# Side-chain changes in a minibinder against a DUF2237 protein

The target, a DUF2237 domain-containing protein from Burkholderiales: MATITAHYRRFFASSIACLGTVLISTSAFAQTPNKSEADPALLNVLNQPLQSCSQAPQTGYLRNGYCAVTAQDAGVHGVCALMDAQFLAYTKSQGNDLSTPNPKLRFPGLKPGDHWCVCAGRWQQALDAGVAPKVVLAATSKDVLDSLFLDDLAKHAVDPPAHLPPPQLP

The starting binder, 67 residues long: NRAEEKRRRLFRQLAIHRFIQEYGDDYEFLAFQLEGLTVTLLIRKGDDEFTYTAEYTEEDPYNGLDI

Structure prediction before any mutation:
Amino acid sequence: MATITAHYRRFFASSIACLGTVLISTSAFAQTPNKSEADPALLNVLNQPLQSCSQAPQTGYLRNGYCAVTAQDAGVHGVCALMDAQFLAYTKSQGNDLSTPNPKLRFPGLKPGDHWCVCAGRWQQALDAGVAPKVVLAATSKDVLDSLFLDDLAKHAVDPPAHLPPPQLP
Amino acid sequence: NRAEEKRRRLFRQLAIHRFIQEYGDDYEFLAFQLEGLTVTLLIRKGDDEFTYTAEYTEEDPYNGLDI
Repeated sequence: MATITAHYRRFFASSIACLGTVLISTSAFAQTPNKSEADPALLNVLNQPLQSCSQAPQTGYLRNGYCAVTAQDAGVHGVCALMDAQFLAYTKSQGNDLSTPNPKLRFPGLKPGDHWCVCAGRWQQALDAGVAPKVVLAATSKDVLDSLFLDDLAKHAVDPPAHLPPPQLP
Repeated sequence: NRAEEKRRRLFRQLAIHRFIQEYGDDYEFLAFQLEGLTVTLLIRKGDDEFTYTAEYTEEDPYNGLDI
């Protein structure tokens, strides 16, 4: 259940002090909201142009083959993952049925060997359970780094770099 | 610890995107707090600041978002 509480305060630098004293410690927000709306070029987790994840099946929140994360993509479908039987069975057991077709959502049903843009949270869930699928870093959106760690992704990459780029936090 | 930071980051990301899905993308996100399953965002539009509170269940916070 989600609720919104409007609490309008108009102070100079002190407006946050009455509500966010503990929350300010999370200033690692790093200006991450809505990057895709202001950026004419989408980046992957390696700070390079985002590459296509899969055109067959045609994946992505926008079904354009790219793991582009829009501001409205609440699932954050930014991880280009290579499906395997273990992940498909596990994530289905958690409520993420990726095996059954759903034409209304232009979802074809996935098989081992398919690439698909999966939710960042679902990839982390699988990682915590020891069953994270392999990923393609070049096709994995930089936006997933708001919640996922690059070193975790790199350990499961089919395309690992020679070394990891520095963290992209402010 | 690392596990706690991962959990906090995932809930922050989920809350921000759900807020945008409901209310649009013309807001700044100033701060985030997670206590148990309750997320609080401090947000700003122009000179106005307010809080957004979401309470999640542990069963499946991603239900309906997967495809």

The site had three parts. The binder's first helix lay across target residues A71 to V76, Q124, S147 and F149, reaching the acidic pair D151 and D152. Its third strand paired with the target's N-terminal strand. Its C-terminal loop ran past target R122 and H77 and ended against L105 and F107.

All structures and effects on binding described here were presumably reasonable guesses from structure prediction, and none was measured. Each mutant was made from the incumbent, the best design up to that point, and compared with it.

## 1. Mutant F32M

Taken on its own, F32M appeared to disfavor binding in the prediction. Binder F32, on the first strand, had made no lasting contact with the target, yet the mutant could not be placed reliably. Lost contacts did not explain this, though the aromatic ring may have supported the binder's fold better than a flexible methionine. F32 was kept.

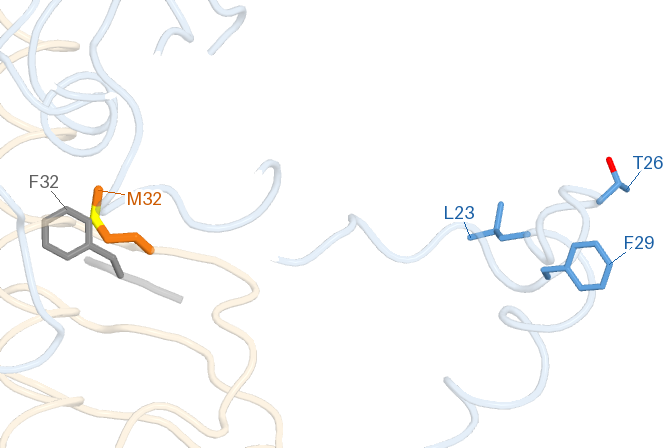
F32M near target L23, T26 and F29, with the old side chain gray, the new one orange and target residues blue. In every panel, a dashed line is a polar contact in that particular model; the description keeps to bonds found in a majority of the models.

## 2. Mutant Y62E

As a result of Y62E, predicted affinity decreased sharply. Y62, in the binder's C-terminal loop, had rested against target G121 and R122, whereas the glutamate mutant had no dependable binding mode. A carboxylate can pair with arginine, but here it apparently could not replace the particular fit of tyrosine. The change was dropped.

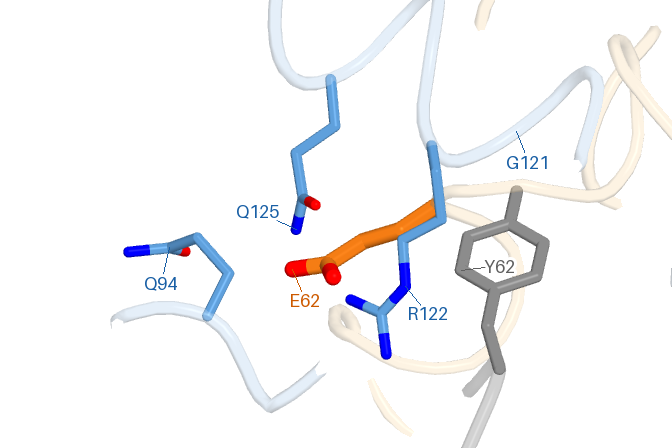
Y62E laid onto the earlier pose, beside target G121, R122 and Q125.

## 3. Mutant R12G/D25V/E55R

For the binder carrying R12G/D25V/E55R, modelled association was strongly disfavored relative to the incumbent. In the binder, helical R12 had lacked a steady partner, loop residue D25 had sat near the like charge of target E37, and E55 had paired its backbone with target M1. Valine removed a possible repulsion, but the mutant's placement was uncertain and no single change could be blamed. None was retained.

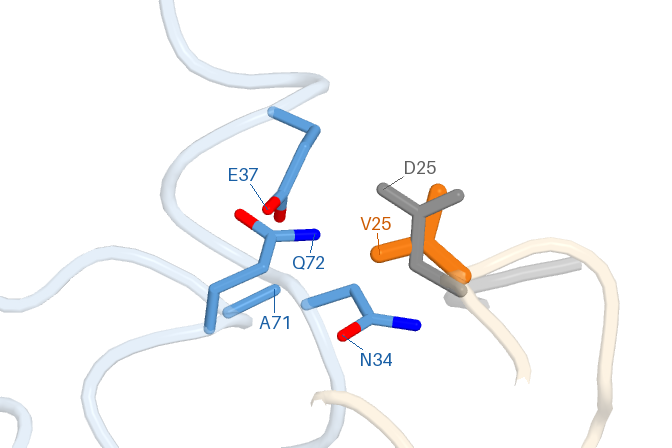
D25V laid onto the earlier pose, near target N34, E37, A71 and Q72.

## 4. Mutant Q33F

The Q33F variant was predicted to engage the target less strongly than the incumbent did. Like its neighbor on the first strand, binder Q33 had no consistent target contact. Replacing its polar amide with a bulky hydrophobic ring left the complex poorly defined, for reasons the contacts did not reveal. The starting design stood.

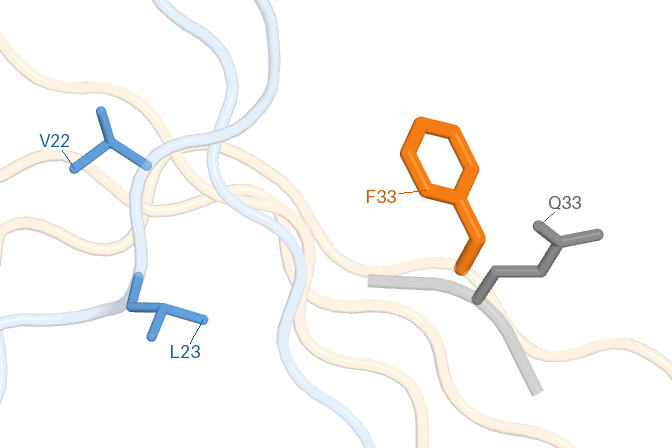
Q33F with target V22 and L23.

## 5. Mutant R9K/I20Y/A54N

The modelled interface after R9K/I20Y/A54N was plausibly far less stable. On the binder's helix, R9 had lain against target S147 and F149, and I20 against A71. On its third strand, A54 had touched target A2. No trustworthy pose emerged for the mutant. Larger, more polar side chains may have suited the two target alanines poorly, but their effects could not be separated from that of the lysine. All three changes were discarded.

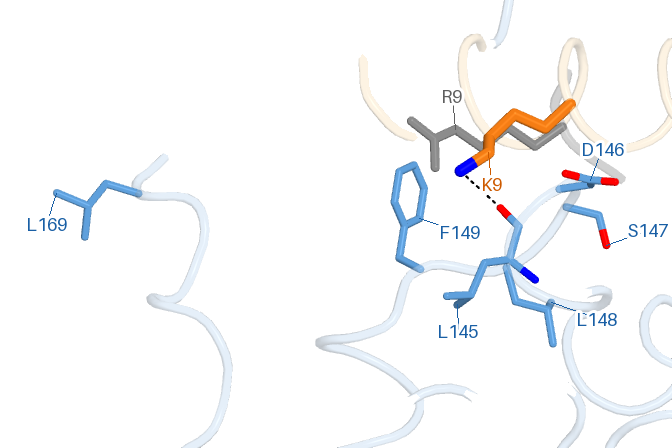
R9K beside target D146, S147, L148 and F149.

## 6. Mutant R12G

Taken alone, R12G appeared to weaken predicted binding. Binder R12 had held no steady contact, yet with glycine there the binder's position became uncertain. Glycine favors helices much less than arginine does, so a loosened helix was a possible cause. The incumbent was unchanged.

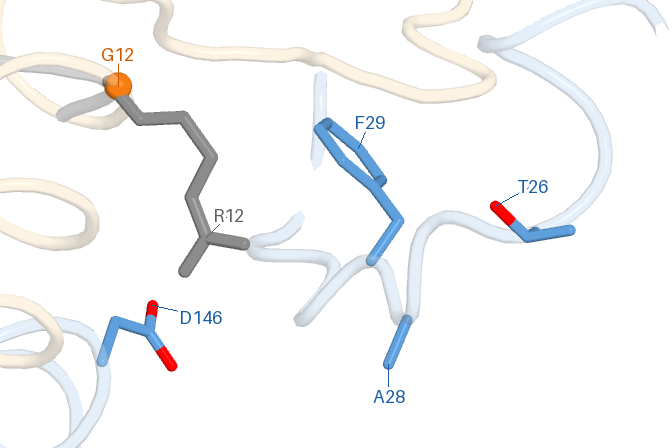
R12G with target T26, A28, F29 and D146.

## 7. Mutant H17R

As a result of H17R, computed affinity increased. H17, on the binder's helix, had hydrogen-bonded to the backbone of target A71 and D73. Arginine bonded instead to the backbone of T70 and kept the packing against A74 and V76. Its long stem and hydrogen-donating tip probably suited a loop offering both small hydrophobic groups and carbonyls.

The pose also shifted. Binder Y62 gained a backbone hydrogen bond to target R122 and contact with Q125, while binder D60 lost its salt bridge to R122. This mutant became the incumbent.

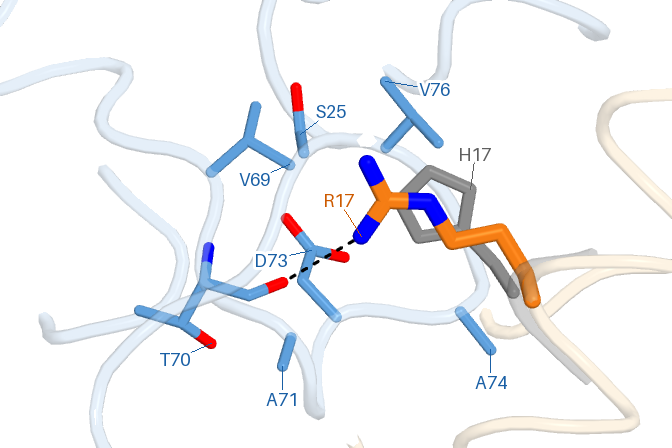
H17R against target T70, A71, D73, A74 and V76.

## 8. Mutant K6S

For the binder carrying K6S, predicted association was disfavored relative to the incumbent. K6, on the binder's helix, had packed against target Q124 and F149 and formed a salt bridge with D152. Serine hydrogen-bonded to Q124 and the backbone of S147, but the binder moved and its Y62 gave up the newly gained contacts. The added bonds apparently did not repay these losses, and the mutant was set aside.

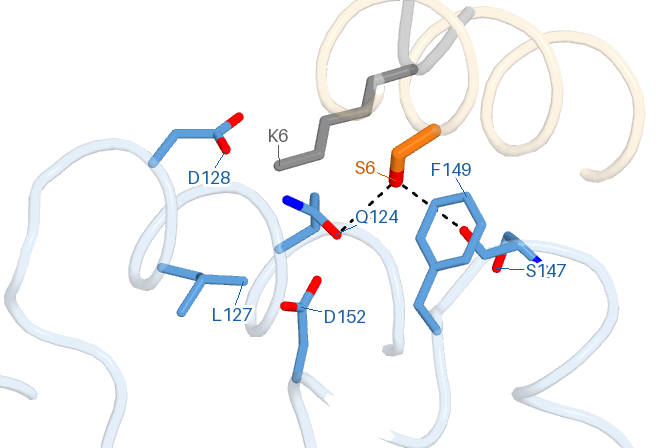
K6S among target Q124, S147, F149 and D152.

## 9. Mutant K6S/I16K/V39A

The K6S/I16K/V39A variant was predicted to engage the target more strongly than the incumbent did. Binder S6 only grazed target Q124 and F149, and position 39, on the second strand, made no steady contact as either valine or alanine. On the helix, however, K16 formed a salt bridge with target D146 where isoleucine had found no partner. Binder R12 now engaged both the charge and the backbone of D146, and R17 added a bond to the backbone of target D73.

Because K6S alone had been unfavorable, the positive charges around D146 offered the likeliest explanation, although no mutant isolated I16K. All three changes were carried forward.

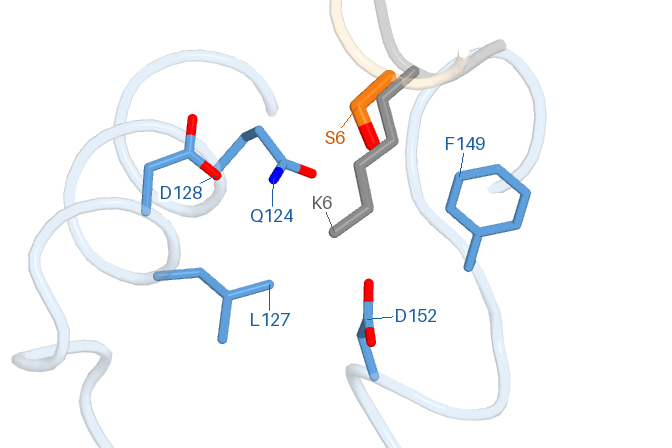
K6S near target Q124, L127, D128, F149 and D152.

## 10. Mutant K45L

The computed interface after K45L was plausibly about as stable as before. Neither lysine nor leucine at this position on the binder's second strand held onto the target. A hydrogen bond appeared between binder N63 and target R122 without evident benefit, and the incumbent kept K45.

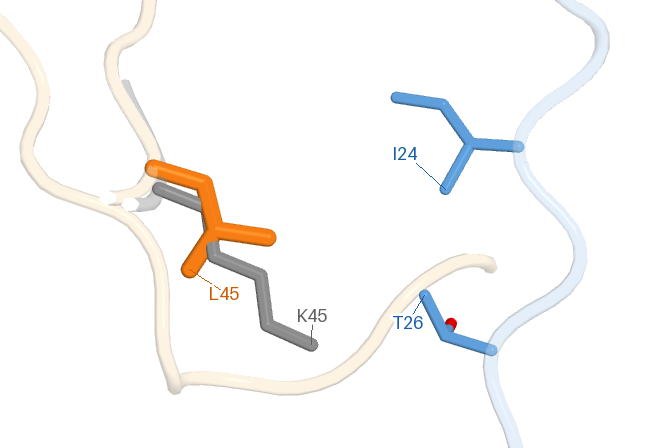
K45L with target I24 and T26.

## 11. Mutant Y27D

On its own, Y27D appeared to disfavor modelled binding severely. Y27, in a binder loop, had merely brushed target I24, and aspartate made no regular contact. Elsewhere, binder S6 settled against target Q124. Such small differences did not account for the outcome, which may have reflected a role for the ring within the binder. Y27 stayed.

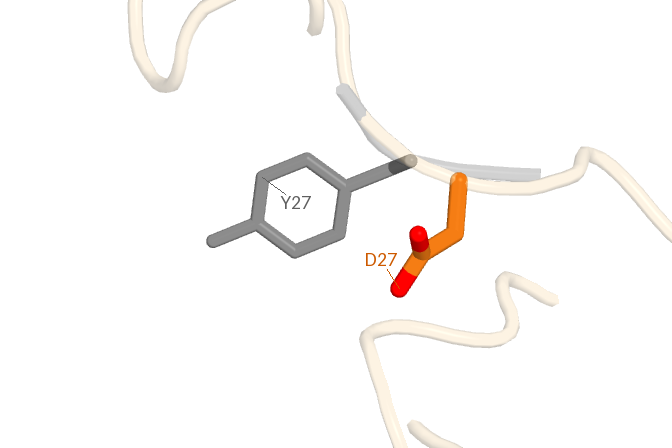
Y27D with the old binder laid onto the new pose and no target residue close enough to draw.

## 12. Mutant G64H

As a result of G64H, predicted affinity increased greatly. G64, in the binder's C-terminal loop, had made no stable contact. Histidine packed against target A74, G75 and C119, and its backbone hydrogen-bonded to R122. The backbones of binder N63 and D66 gained bonds to target R122 and N96, respectively.

The ring seemed to fill unused space and seat the whole loop, outweighing the loss of the salt bridge from binder D66 to target R122 and of the packing of binder Y62 on target G121. The mutant became the incumbent.

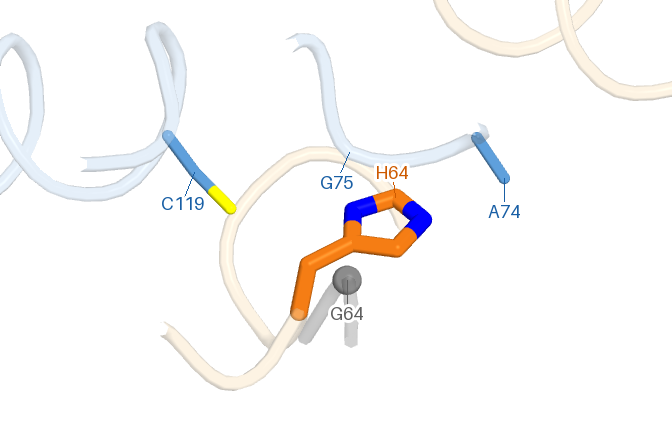
G64H beside target A74, G75 and C119.

## 13. Mutant R17Y/I20N/I67V

For the binder carrying R17Y/I20N/I67V, computed association was heavily disfavored relative to the incumbent. Binder Y17 lay against target Q72 and A74 but lacked arginine's bonds to the backbone of T70 and D73. Binder N20 lost the contact with target A71, and the pose shifted. At the binder's terminus, V67 preserved the backbone bond to target R63 and the packing on L105 and F107. The two helix changes were thus the likelier causes, though neither was tested alone. The incumbent remained.

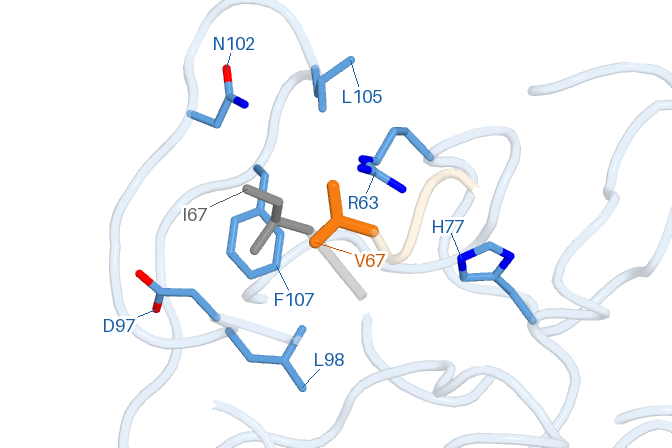
I67V among target R63, L98, L105 and F107.

## 14. Mutant Y62W

The Y62W variant was predicted to engage the target far less strongly than the incumbent did. Tryptophan kept the contact with target Q125 and spread onto G121 and R122, and binder D66 regained its salt bridge to R122. However, the backbone hydrogen bonds from binder residues 62, 63 and 64 to that arginine disappeared. The larger ring probably disturbed an arrangement worth more than the added packing, and tyrosine was retained.

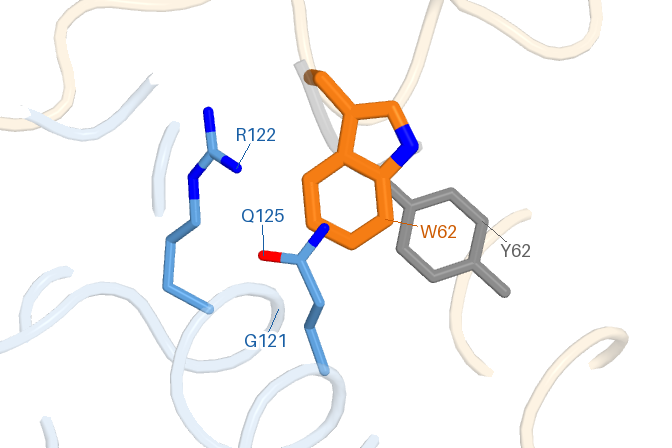
Y62W with the old binder laid onto the new pose, beside target G121, R122 and Q125.

## 15. Mutant N63D/H64V/D66L

The predicted interface after N63D/H64V/D66L was plausibly much less stable. In the binder's loop, D63 lost the backbone bond to target R122, and the shorter V64 scarcely reached A74 and G75. Binder D66 had hydrogen-bonded with target N96, W116 and C119 while nestling against L98, V118 and R122. Leucine, whose side chain cannot form such bonds, only packed on N96 and made a backbone bond to target H77. Each change may have contributed, and none was adopted.

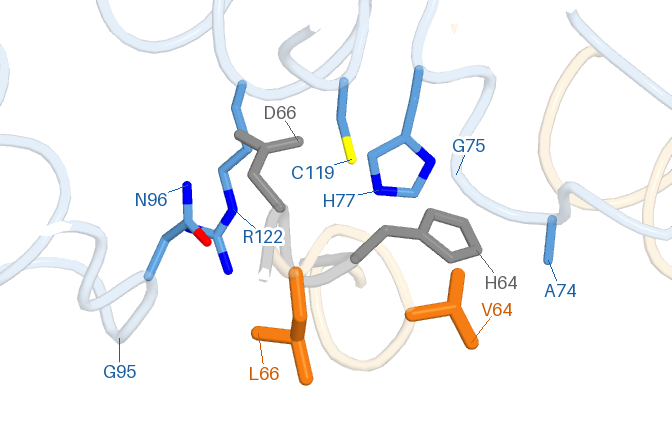
D66L and H64V with target A74, G75, H77, N96, C119 and R122.

## 16. Mutant S6Y

Taken on its own, S6Y appeared to disfavor predicted binding strongly. Where serine had only skimmed the target, tyrosine packed against Q124, S147 and F149. Farther along the binder's helix, though, L10 lost its contacts with target Q124 and S147, and R12 lost its salt bridge to target D146. The ring may have won its place by displacing its neighbors. The change was rejected.

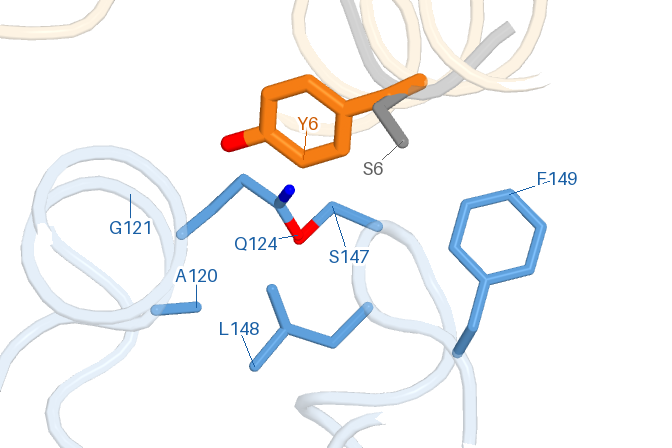
S6Y against target Q124, S147, L148 and F149.

## The resulting design and the target's preferences

The best design was mutant 12, which carried K6S/I16K/H17R/V39A/G64H. It was predicted to bind far better than the starting design, through a confidently modelled interface.

Its sequence: NRAEESRRRLFRQLAKRRFIQEYGDDYEFLAFQLEGLTATLLIRKGDDEFTYTAEYTEEDPYNHLDI

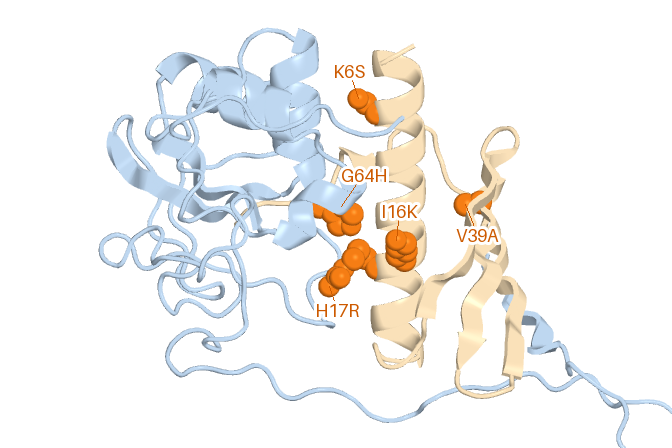
The final complex, with the target pale blue, the binder pale orange and side chains that differ from the start as orange spheres.

Along the binder's helix, the predictions favored long, basic side chains: R2 at target D151 and D152, R12 and K16 at D146, and R17 at the backbone of T70 and D73. Binder L10 and I20 supplied aliphatic packing. The third strand held the target's N-terminus mainly by backbone pairing, with binder F50, Y52 and A54 covering small hydrophobic residues.

In the binder's C-terminal loop, the predictions favored tyrosine at 62 and histidine at 64, with the backbone of that stretch bonded to target R122. A hydrogen-bonding aspartate at 66 and an aliphatic residue at 67 completed the best design's interface.

They disfavored glutamate or tryptophan at binder position 62, tyrosine at 6 and glycine at 12, as well as the replacements tried for Y27, F32 and Q33, despite those residues' scant contact with the target. Added bulk was favored where it appeared to fill a vacancy, and disfavored where it cost neighboring hydrogen bonds or packing.